# Side-chain edits at the interface of a nanobody with unc-89

An exposed β-strand surface poses two chemical problems: its free backbone groups need precisely placed hydrogen-bond partners, and its nonpolar side chains must be covered without stranding their polar neighbors. Here a 125-residue nanobody faces such a surface on a target annotated as muscle M-line assembly protein unc-89 from Salmonella enterica, possibly a single domain of it. All structures and binding effects are a computational model's plausible estimates, and none is measured.

Target sequence: MRLLAVVSKLTGVSTTVESSAVTLNAPSIVKLSVARDEISQLTRINQDLMVTLHSGETITIKNFYVTNDLGASQLVWRKAMARYGG

Starting nanobody: QVQLVESGGGSVQAGGSLRLSCAASGRTFSLGAMAWFRQAPGKERENVAVIILPVNKTYYAESVKGRFTISRDNAKNTVYLQMNSLKPEDTAVYYCAAASGRGTIDVSIDGLKYWGQGTQVTVSS

Predicted complex (target, then binder):
């Protein structure tokens, strides 16, 4: 299982998720426990983002591309100042 | 650089099964995703299933989940769509599509670079 931190842009609450999948209920900042160079591919499918690691593991972030008045979700990895998304 | 050829389409009664094939040729080693789309008359083309390469992770549209299975024959650069429990609403032209693994792949009509010519599937009630 992979550790993720999800910070909701709606509430500001940070939730730790120990799963290879998470469903967002609002635009959020999703923090991965891996560095950028561990990510081999980012794949958008409909409103979802799949993160593929060089290890072959995948992390699914459902509703990542859903936007509203709070904006868009963002993907952040272990190194500060790095992000993916709007 | 990549050519895709679909086969396996045809007519079947509701409840039946079909298996579609998509043979890829050319510079296939760089592919990061392959997908099946379908388009019914008068409707927009829609994603049915995705396989992310080389890890073979799969994704399905809700309307086909549990009935369709996408798979890959690594030795033949061929992707399959096994379609079970077919319904009349599955009637469509089915297209195979692919994209290279560079950067972010968007599995959509605009994001996928390589497309086959399509194969007709007709499901009668």
């Amino acid at each position: 299982m992979r550790l993720l931190a999800v910070v909701s842009k709606l509430t500001g609450v940070s939730t730790t998720v120990e799963s290879s999948a998470v469903t967002l209920n609002a635009p959020s900042i999703v923090k991965l426990s891996v560095a950028r160079d561990e990510i081999s591919q980012l794949t958008r499918i409909n409103q979802d983002l799949m993160v593929t690691l060089h290890s072959g593991e995948t992390i699914t972030i459902k509703n990542f591309y859903v936007t509203n008045d709070l904006g868009a979700s963002q993907l952040v990895w272990r190194k500060a100042m790095a992000r993916y998304g709007g | 650089q990549v050519q895709l050829v679909e086969s396996g389409g045809g007519s079947v009664q509701a409840g039946g099964s079909l298996r579609l094939s998509c043979a890829a040729s050319g510079r296939t080693f760089s592919l990061g995703a392959m997908a099946w789309f379908r388009q019914a008359p008068g409707k927009e083309r829609e994603n049915v299933a995705v396989i992310i390469l080389p890890v073979n992770k799969t994704y399905y549209a809700e309307s086909v989940k549990g009935r369709f299975t996408i798979s890959r024959d690594n030795a033949k650069n061929t992707v399959y769509l096994q379609m079970n429990s077919l319904k009349p609403e599955d009637t469509a032209v089915y297209y195979c599509a692919a994209a290279s693994g560079r950067g972010t792949i968007d599995v959509s009509i605009d994001g996928l670079k390589y497309w086959g010519q399509g194969t007709q599937v007709t499901v009668s009630s």

Numbering is sequential along each chain and follows no antibody scheme. Initially, the binder's CDR3 loop pairs with the backbone of target Leu42 and Arg44, while CDR2 covers the face around target Ile45 and Met50. Each design is compared with the working design, the best so far.

## 1. I52V, L53I and Y59G

In CDR2, Ile52 rests on target Thr43 and Met50, and Leu53 grazes target Gln41. Binder Tyr59 covers target Ile45 and Met50 and hydrogen-bonds to Asn46. These edits probably bring a large loss in predicted affinity.

No reliable pose emerges. Glycine may loosen the CDR2 strand, but its effect cannot be separated from the others.

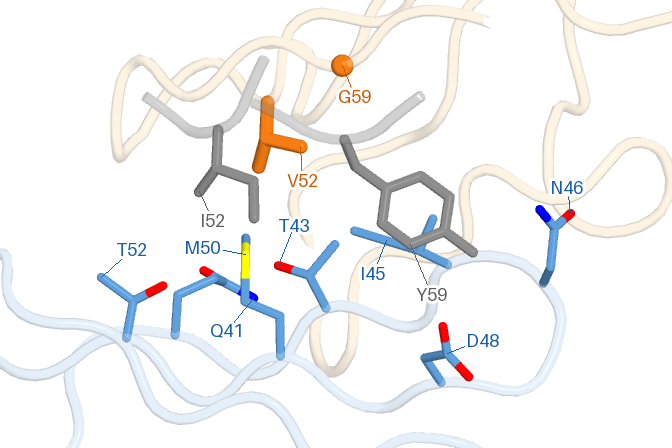
I52V and Y59G near target Thr43, Ile45 and Met50, with old side chains gray, new ones orange and target residues blue. Each close-up shows one of several predicted models, with close polar atoms joined by dashes; a bond that most other predictions lack is treated as absent in the text.

## 2. V50I, V55T and K57D

CDR2 residue Val50 touches target Ile45, binder Val55 meets target Thr52 and Gly56, and binder Lys57 lies against target Thr58. The predicted effect is strongly unfavorable for binding.

The binder cannot be placed with confidence, so contacts do not reveal whether the charge reversal or either valine replacement is responsible.

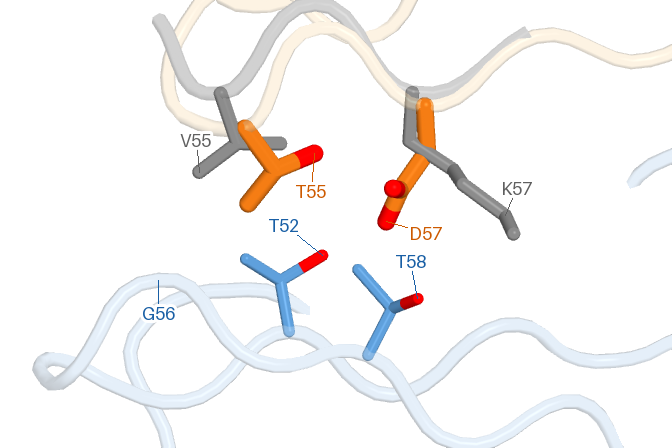
V55T and K57D laid onto the earlier pose, beside target Thr52, Gly56 and Thr58.

## 3. I52L, V55D, G103L and V107I

Binder Ile52 contacts target Thr43 and Met50, and binder Val55 contacts target Thr52 and Gly56. In CDR3, Gly103 skims target Gln41 and Leu42, while Val107 pairs with target Arg44 and touches Ile45. With these edits, predicted binding ranks far below the working design.

Binder Leu103 and Ile107 add backbone bonds to target Leu42 and Asn46, respectively. However, binder Leu52 keeps only target Met50, and Asp55 scarcely reaches the target. Lost CDR2 packing plausibly outweighs the extra pairing.

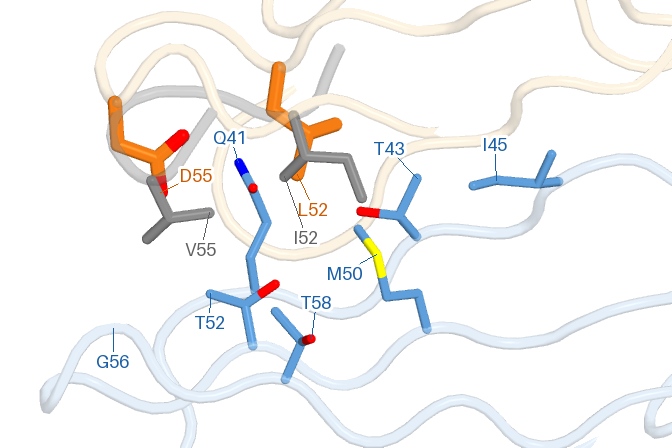
I52L and V55D beside target Thr43, Met50, Thr52 and Gly56.

## 4. V50A, T104A and I105T

Binder Val50 touches target Ile45. In CDR3, Thr104 contacts target Leu42 and Tyr84, and Ile105 covers target Gln41 and Thr43 while pairing with their strand. The edited binder is expected to bind much less strongly.

There is no dependable pose. All three edits remove carbon from the interface, which may leave too little nonpolar surface to bury.

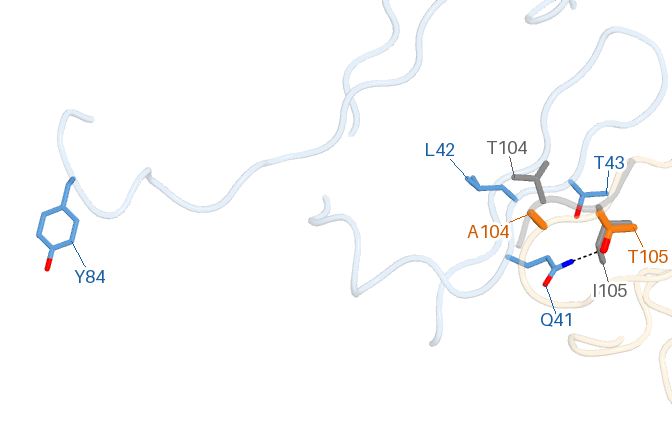
I105T and T104A with target Gln41, Leu42, Thr43 and Tyr84.

## 5. G32A and G101P

The backbone of CDR1 Gly32 hydrogen-bonds to target Gln41, which CDR3 Gly101 only brushes. The computed result is a probable loss in affinity.

Neither new residue holds a steady contact. Despite new hydrogen bonds elsewhere, binder Val55 and Val107 lose their packing, suggesting that the less flexible loops shift the binder's seating.

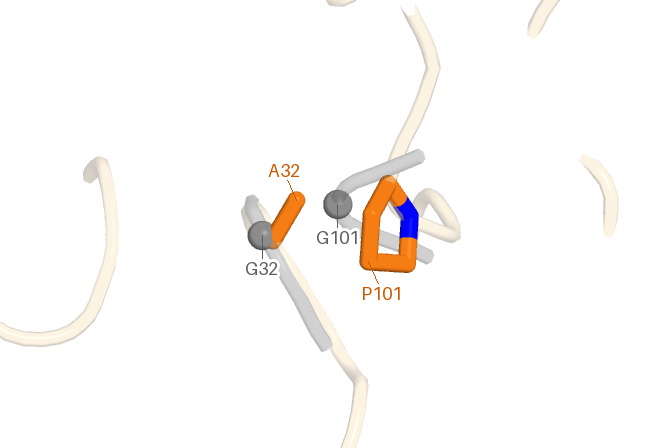
G32A and G101P, with the old binder laid onto the new pose and no target residue close enough to draw.

## 6. N56G, K57S and T104F

Binder Asn56 has no steady contact, and Lys57 leans on target Thr58. Binder Thr104 touches target Leu42 and hydrogen-bonds to Tyr84. The modelled effect is favorable for binding, and all three edits enter the working design.

Binder Phe104 lies against target Leu42 and Arg44, while binder Ser57 hydrogen-bonds to the backbone of target Gly56. An aromatic ring suits leucine and arginine's aliphatic stem, although the CDR2 edits may share the credit.

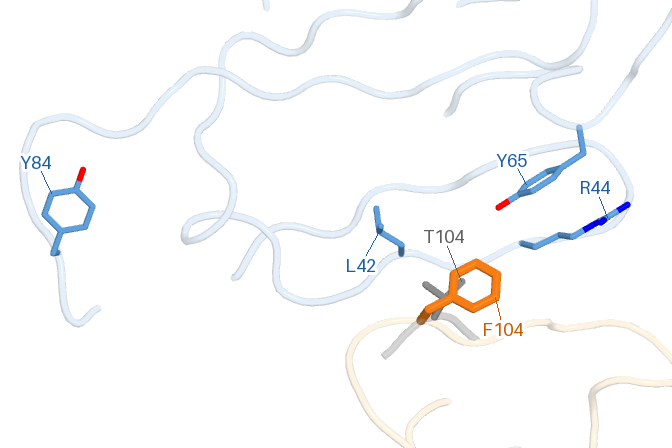
T104F among target Leu42, Arg44, Tyr65 and Tyr84.

## 7. V55L, F104N and D106T

Binder Val55 touches target Gly56. In CDR3, Phe104 covers target Leu42 and Arg44, and Asp106 also rests on that arginine. In predicted binding, this design falls below the working design.

Binder Leu55 moves to target His54 and Thr106 retains the arginine contact, but Asn104 hardly reaches target Leu42. Binder Gly103 also loses its backbone bond to that leucine. Removing the ring is a plausible cause.

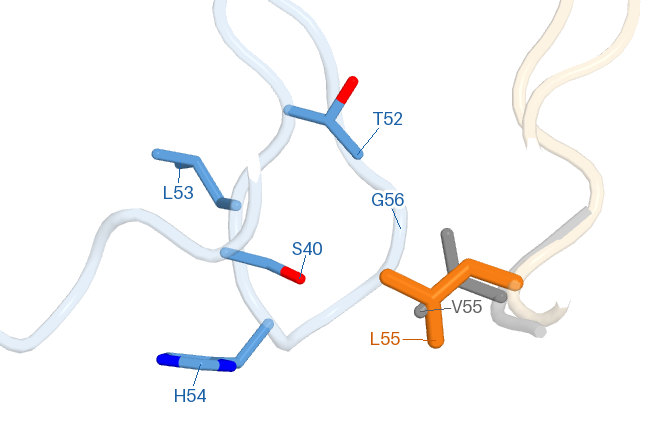
V55L near target Thr52, His54 and Gly56.

## 8. G103L and I109V

In CDR3, Gly103 pairs with the backbone of target Leu42, and Ile109 makes no lasting contact. So edited, the binder is predicted to bind more strongly, and both edits are kept.

Binder Leu103 preserves the pairing and adds packing against target Arg36 and Gln41. Because Val109 makes no steady target contact, the leucine is the likelier contributor. Its presence in design 3 suggests that companion edits can mask a useful change.

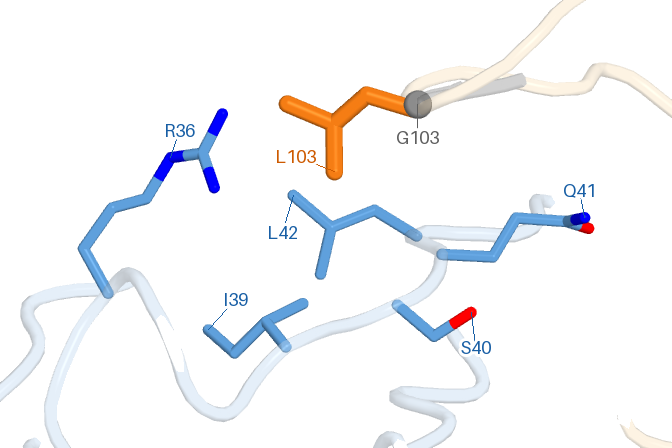
G103L beside target Arg36, Gln41 and Leu42.

## 9. G32Q, F104G and D106Q

Binder Gly32, Phe104 and Asp106 contact target Gln41, Leu42 and Arg44, respectively. The prediction points to a large loss in affinity.

Both new glutamines make only glancing contact. Binder Gly104 gains a backbone bond to target Gln41, but binder Leu103 loses its pairing with target Leu42. Replacing the ring with glycine probably both removes packing and slackens the loop.

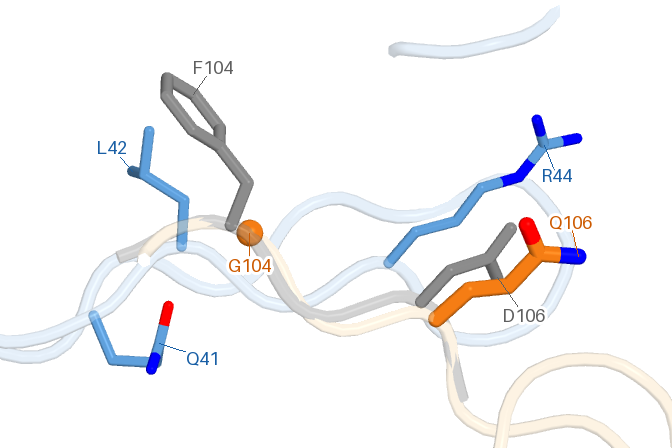
F104G and D106Q with target Gln41, Leu42 and Arg44.

## 10. G32Q, V55T, T58L and I105L

Binder Gly32 bonds to target Gln41, and binder Ile105 covers target Gln41 and Thr43. In CDR2, Val55 touches target Thr52 and Thr58 grazes target Met50. The computed effect is unfavorable for binding.

The new residues keep those partners, and Thr55 adds target His54 and Gly56, though binder Asp106 leaves target Arg44. These contacts do not clearly explain the decline.

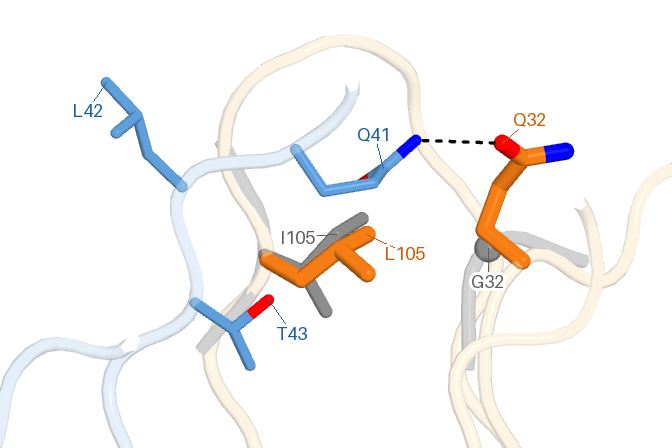
I105L and G32Q near target Gln41, Leu42 and Thr43.

## 11. P54S, S100R, G101K and K113D

Pro54 in CDR2 and Ser100, Gly101 and Lys113 in CDR3 all lack steady target contacts. With these edits, modelled binding ranks above the working design, and all four are carried forward.

Binder Ser54 hydrogen-bonds to target Ser40. The backbones of binder Arg102 and Leu103 now bond to target Gln41, replacing binder Gly32. The three new charged residues make no steady contact, so any contribution is presumably indirect, perhaps through loop shape.

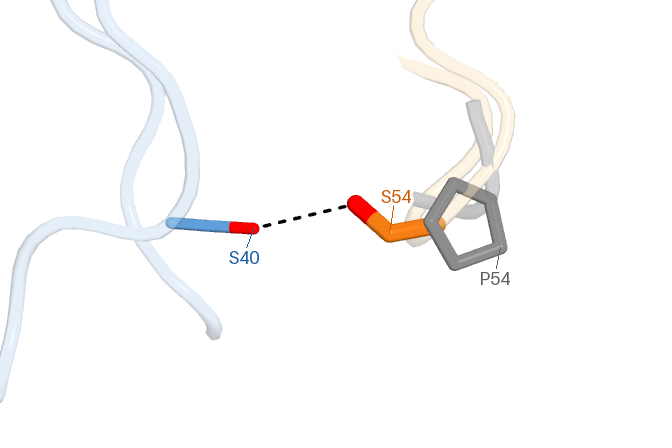
P54S beside target Ser40.

## 12. I52S, S54G and D106Y

Binder Ile52 covers target Gln41 and Met50, while binder Ser54 and Asp106 engage target Ser40 and Arg44, respectively. This design is expected to bind less strongly.

Binder Tyr106 retains the arginine contact, but Ser52 offers little packing and Gly54 loses the hydrogen bond. The CDR3 backbone bonds to target Gln41 also disappear, suggesting that CDR2 helps support that arrangement.

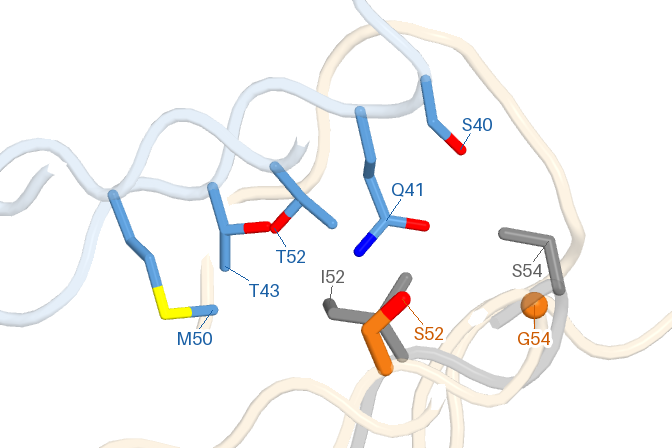
I52S and S54G with target Ser40, Gln41 and Met50.

## 13. R102T and F104W

Binder Arg102 bonds through its backbone to target Gln41, and binder Phe104 covers target Leu42 and Arg44. The likely result is a loss in predicted affinity.

Binder Thr102 keeps the bond, while Trp104 contacts target Leu42 and Leu49 but leaves Arg44. The larger ring may fit less well, although loss of the binder's arginine could also matter.

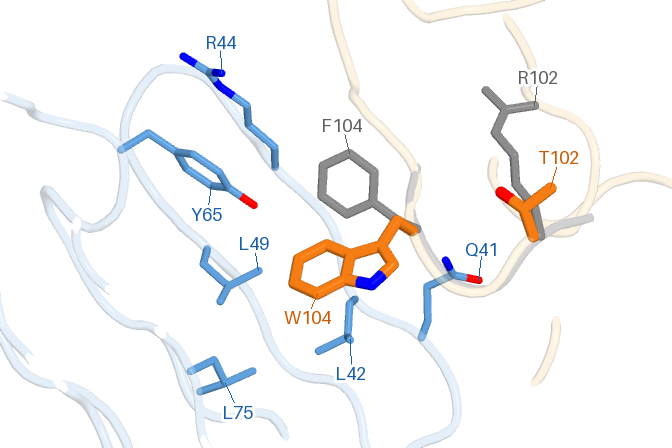
F104W and R102T near target Gln41, Leu42, Arg44 and Leu49.

## 14. S54N, S57I and I105D

Binder Ser54 and Ser57 hydrogen-bond to target Ser40 and Gly56, respectively. Binder Ile105 touches target Gln41 and pairs with Leu42 and Arg44. The predicted effect on binding is strongly unfavorable.

No trustworthy pose results. Burying a carboxylate in the middle of the paired strand is probably costly, and isoleucine cannot reproduce the hydroxyl bond of binder Ser57.

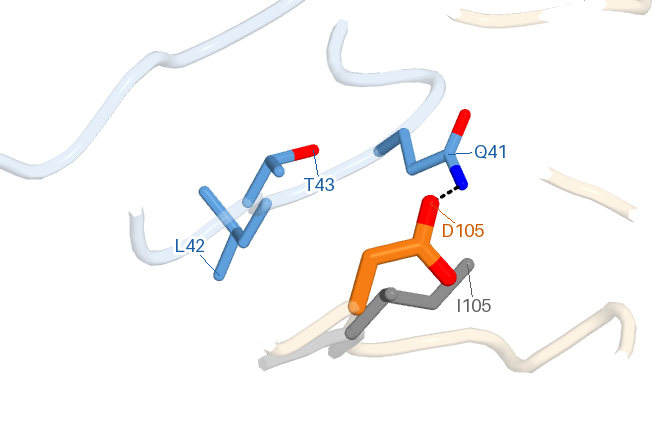
I105D with target Gln41, Leu42 and Thr43.

## 15. T58E and V107N

Binder Thr58 skims target Met50. Binder Val107 rests on target Thr43 and Ile45 and pairs with Arg44. Predicted binding ranks alongside the working design, which stays unchanged.

Binder Glu58 remains peripheral, and Asn107 loses the packing but keeps the backbone bond. Position 107 may therefore contribute chiefly through its main chain.

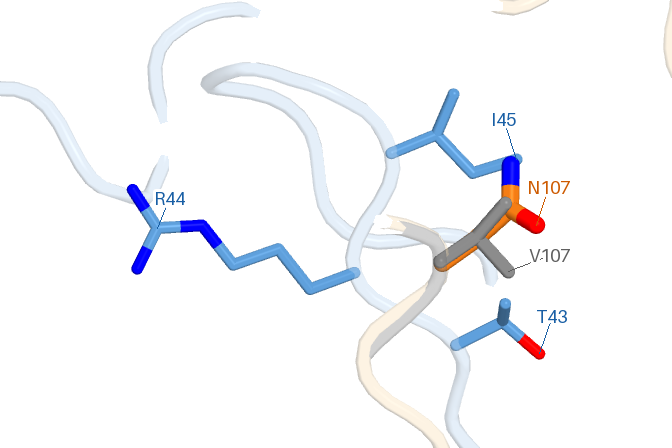
V107N beside target Thr43, Arg44 and Ile45.

## 16. I52V, S54R and Y59S

In CDR2, Ile52 touches target Gln41 and Met50, Ser54 bonds to target Ser40, and Tyr59 covers target Ile45 and Met50. The edited binder is expected to bind about as strongly, and the edits are not adopted.

Binder Val52 keeps target Gln41, Ser59 keeps target Met50, and Arg54 loses the hydrogen bond. The reduced contacts do not explain this tolerance, but neither the tyrosine ring nor that bond appears essential here.

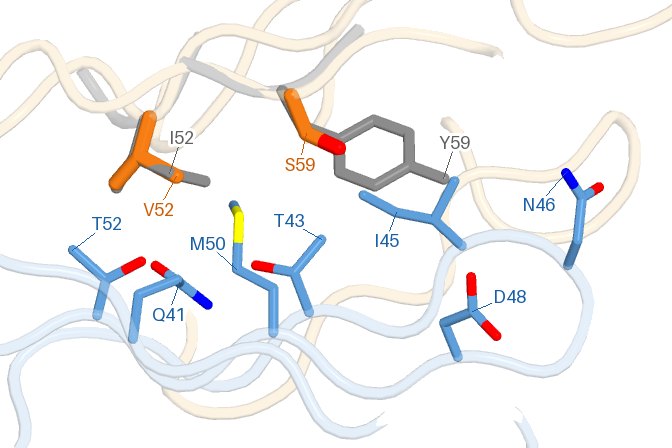
I52V and Y59S near target Gln41, Ile45 and Met50.

## 17. F104E, I105M and D106H

Binder Phe104, Ile105 and Asp106 together cover target Gln41, Leu42 and Arg44. These edits probably lower the computed affinity.

Binder Met105 and His106 preserve their predecessors' contacts, but Glu104 keeps only target Leu42, and binder Leu103 loses its backbone pairing. No salt bridge to target Arg44 appears, consistent with a preference for nonpolar contact at position 104.

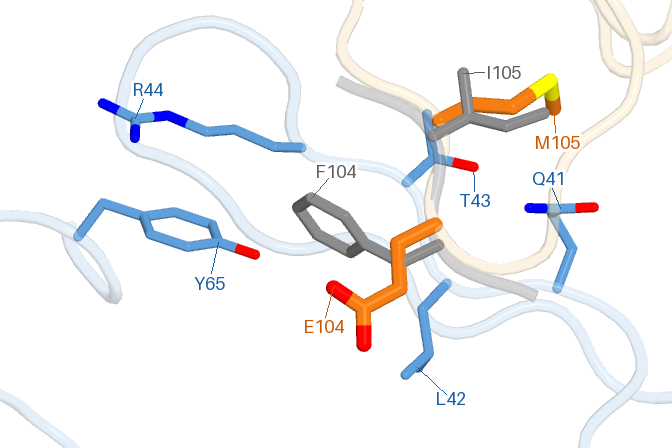
I105M and F104E with target Gln41, Leu42 and Arg44.

## 18. I52L, S57A and Y59D

In CDR2, Ile52 contacts target Gln41 and Met50, Ser57 bonds to target Gly56, and Tyr59 covers target Ile45 and Met50. The modelled effect is highly unfavorable for binding.

Binder Leu52 shifts to target Thr43 and Met50, binder Ala57 loses the hydrogen bond, and binder Asp59 sits near target Asp48. Since serine is tolerated at position 59 in design 16, charge repulsion is a likelier contributor than loss of the ring.

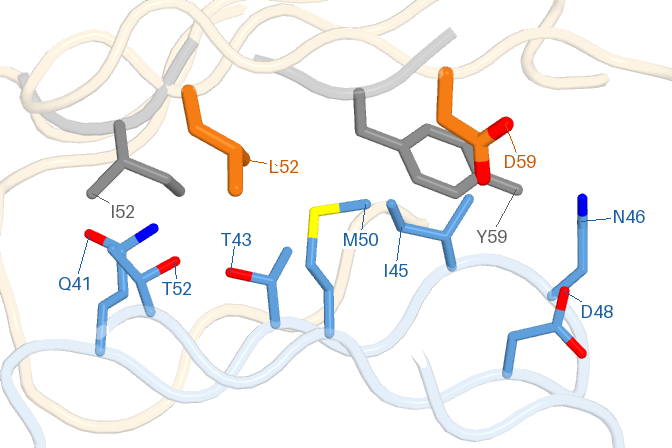
I52L and Y59D beside target Thr43, Ile45, Asp48 and Met50.

## The resulting binder and the target's preferences

Design 11 is the best overall and is predicted to bind far better than the starting nanobody. It carries P54S, N56G, K57S, S100R, G101K, G103L, T104F, I109V and K113D.

Final sequence: QVQLVESGGGSVQAGGSLRLSCAASGRTFSLGAMAWFRQAPGKERENVAVIILSVGSTYYAESVKGRFTISRDNAKNTVYLQMNSLKPEDTAVYYCAAARKRLFIDVSVDGLDYWGQGTQVTVSS

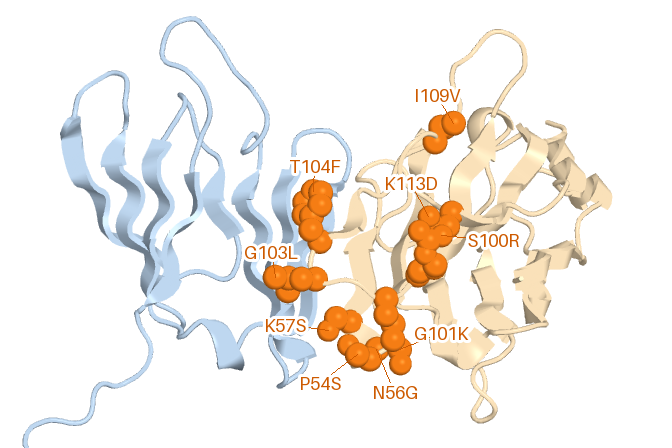
The final complex, with the target pale blue, the binder pale orange and side chains that differ from the start as orange spheres.

The predictions favor a CDR3 whose backbone at positions 103, 105 and 107 pairs with target Leu42 and Arg44, with further hydrogen bonds to target Gln41. Nonpolar side chains line this segment, with leucine at 103, phenylalanine at 104 and isoleucine at 105 the preferred combination. Position 107 also accepts asparagine.

In CDR2, they favor β-branched nonpolar residues at 50, 52 and 55, and serines at 54 and 57 within reach of target Ser40 and Gly56. Tyrosine at 59 covers target Ile45 and Met50, although positions 54 and 59 allow some variation.

The predictions disfavor designs with aspartate at binder position 55, 57, 59 or 105, glycine at 59, or any tested replacement of Phe104. Because every design combines edits, these single-position preferences remain inferences.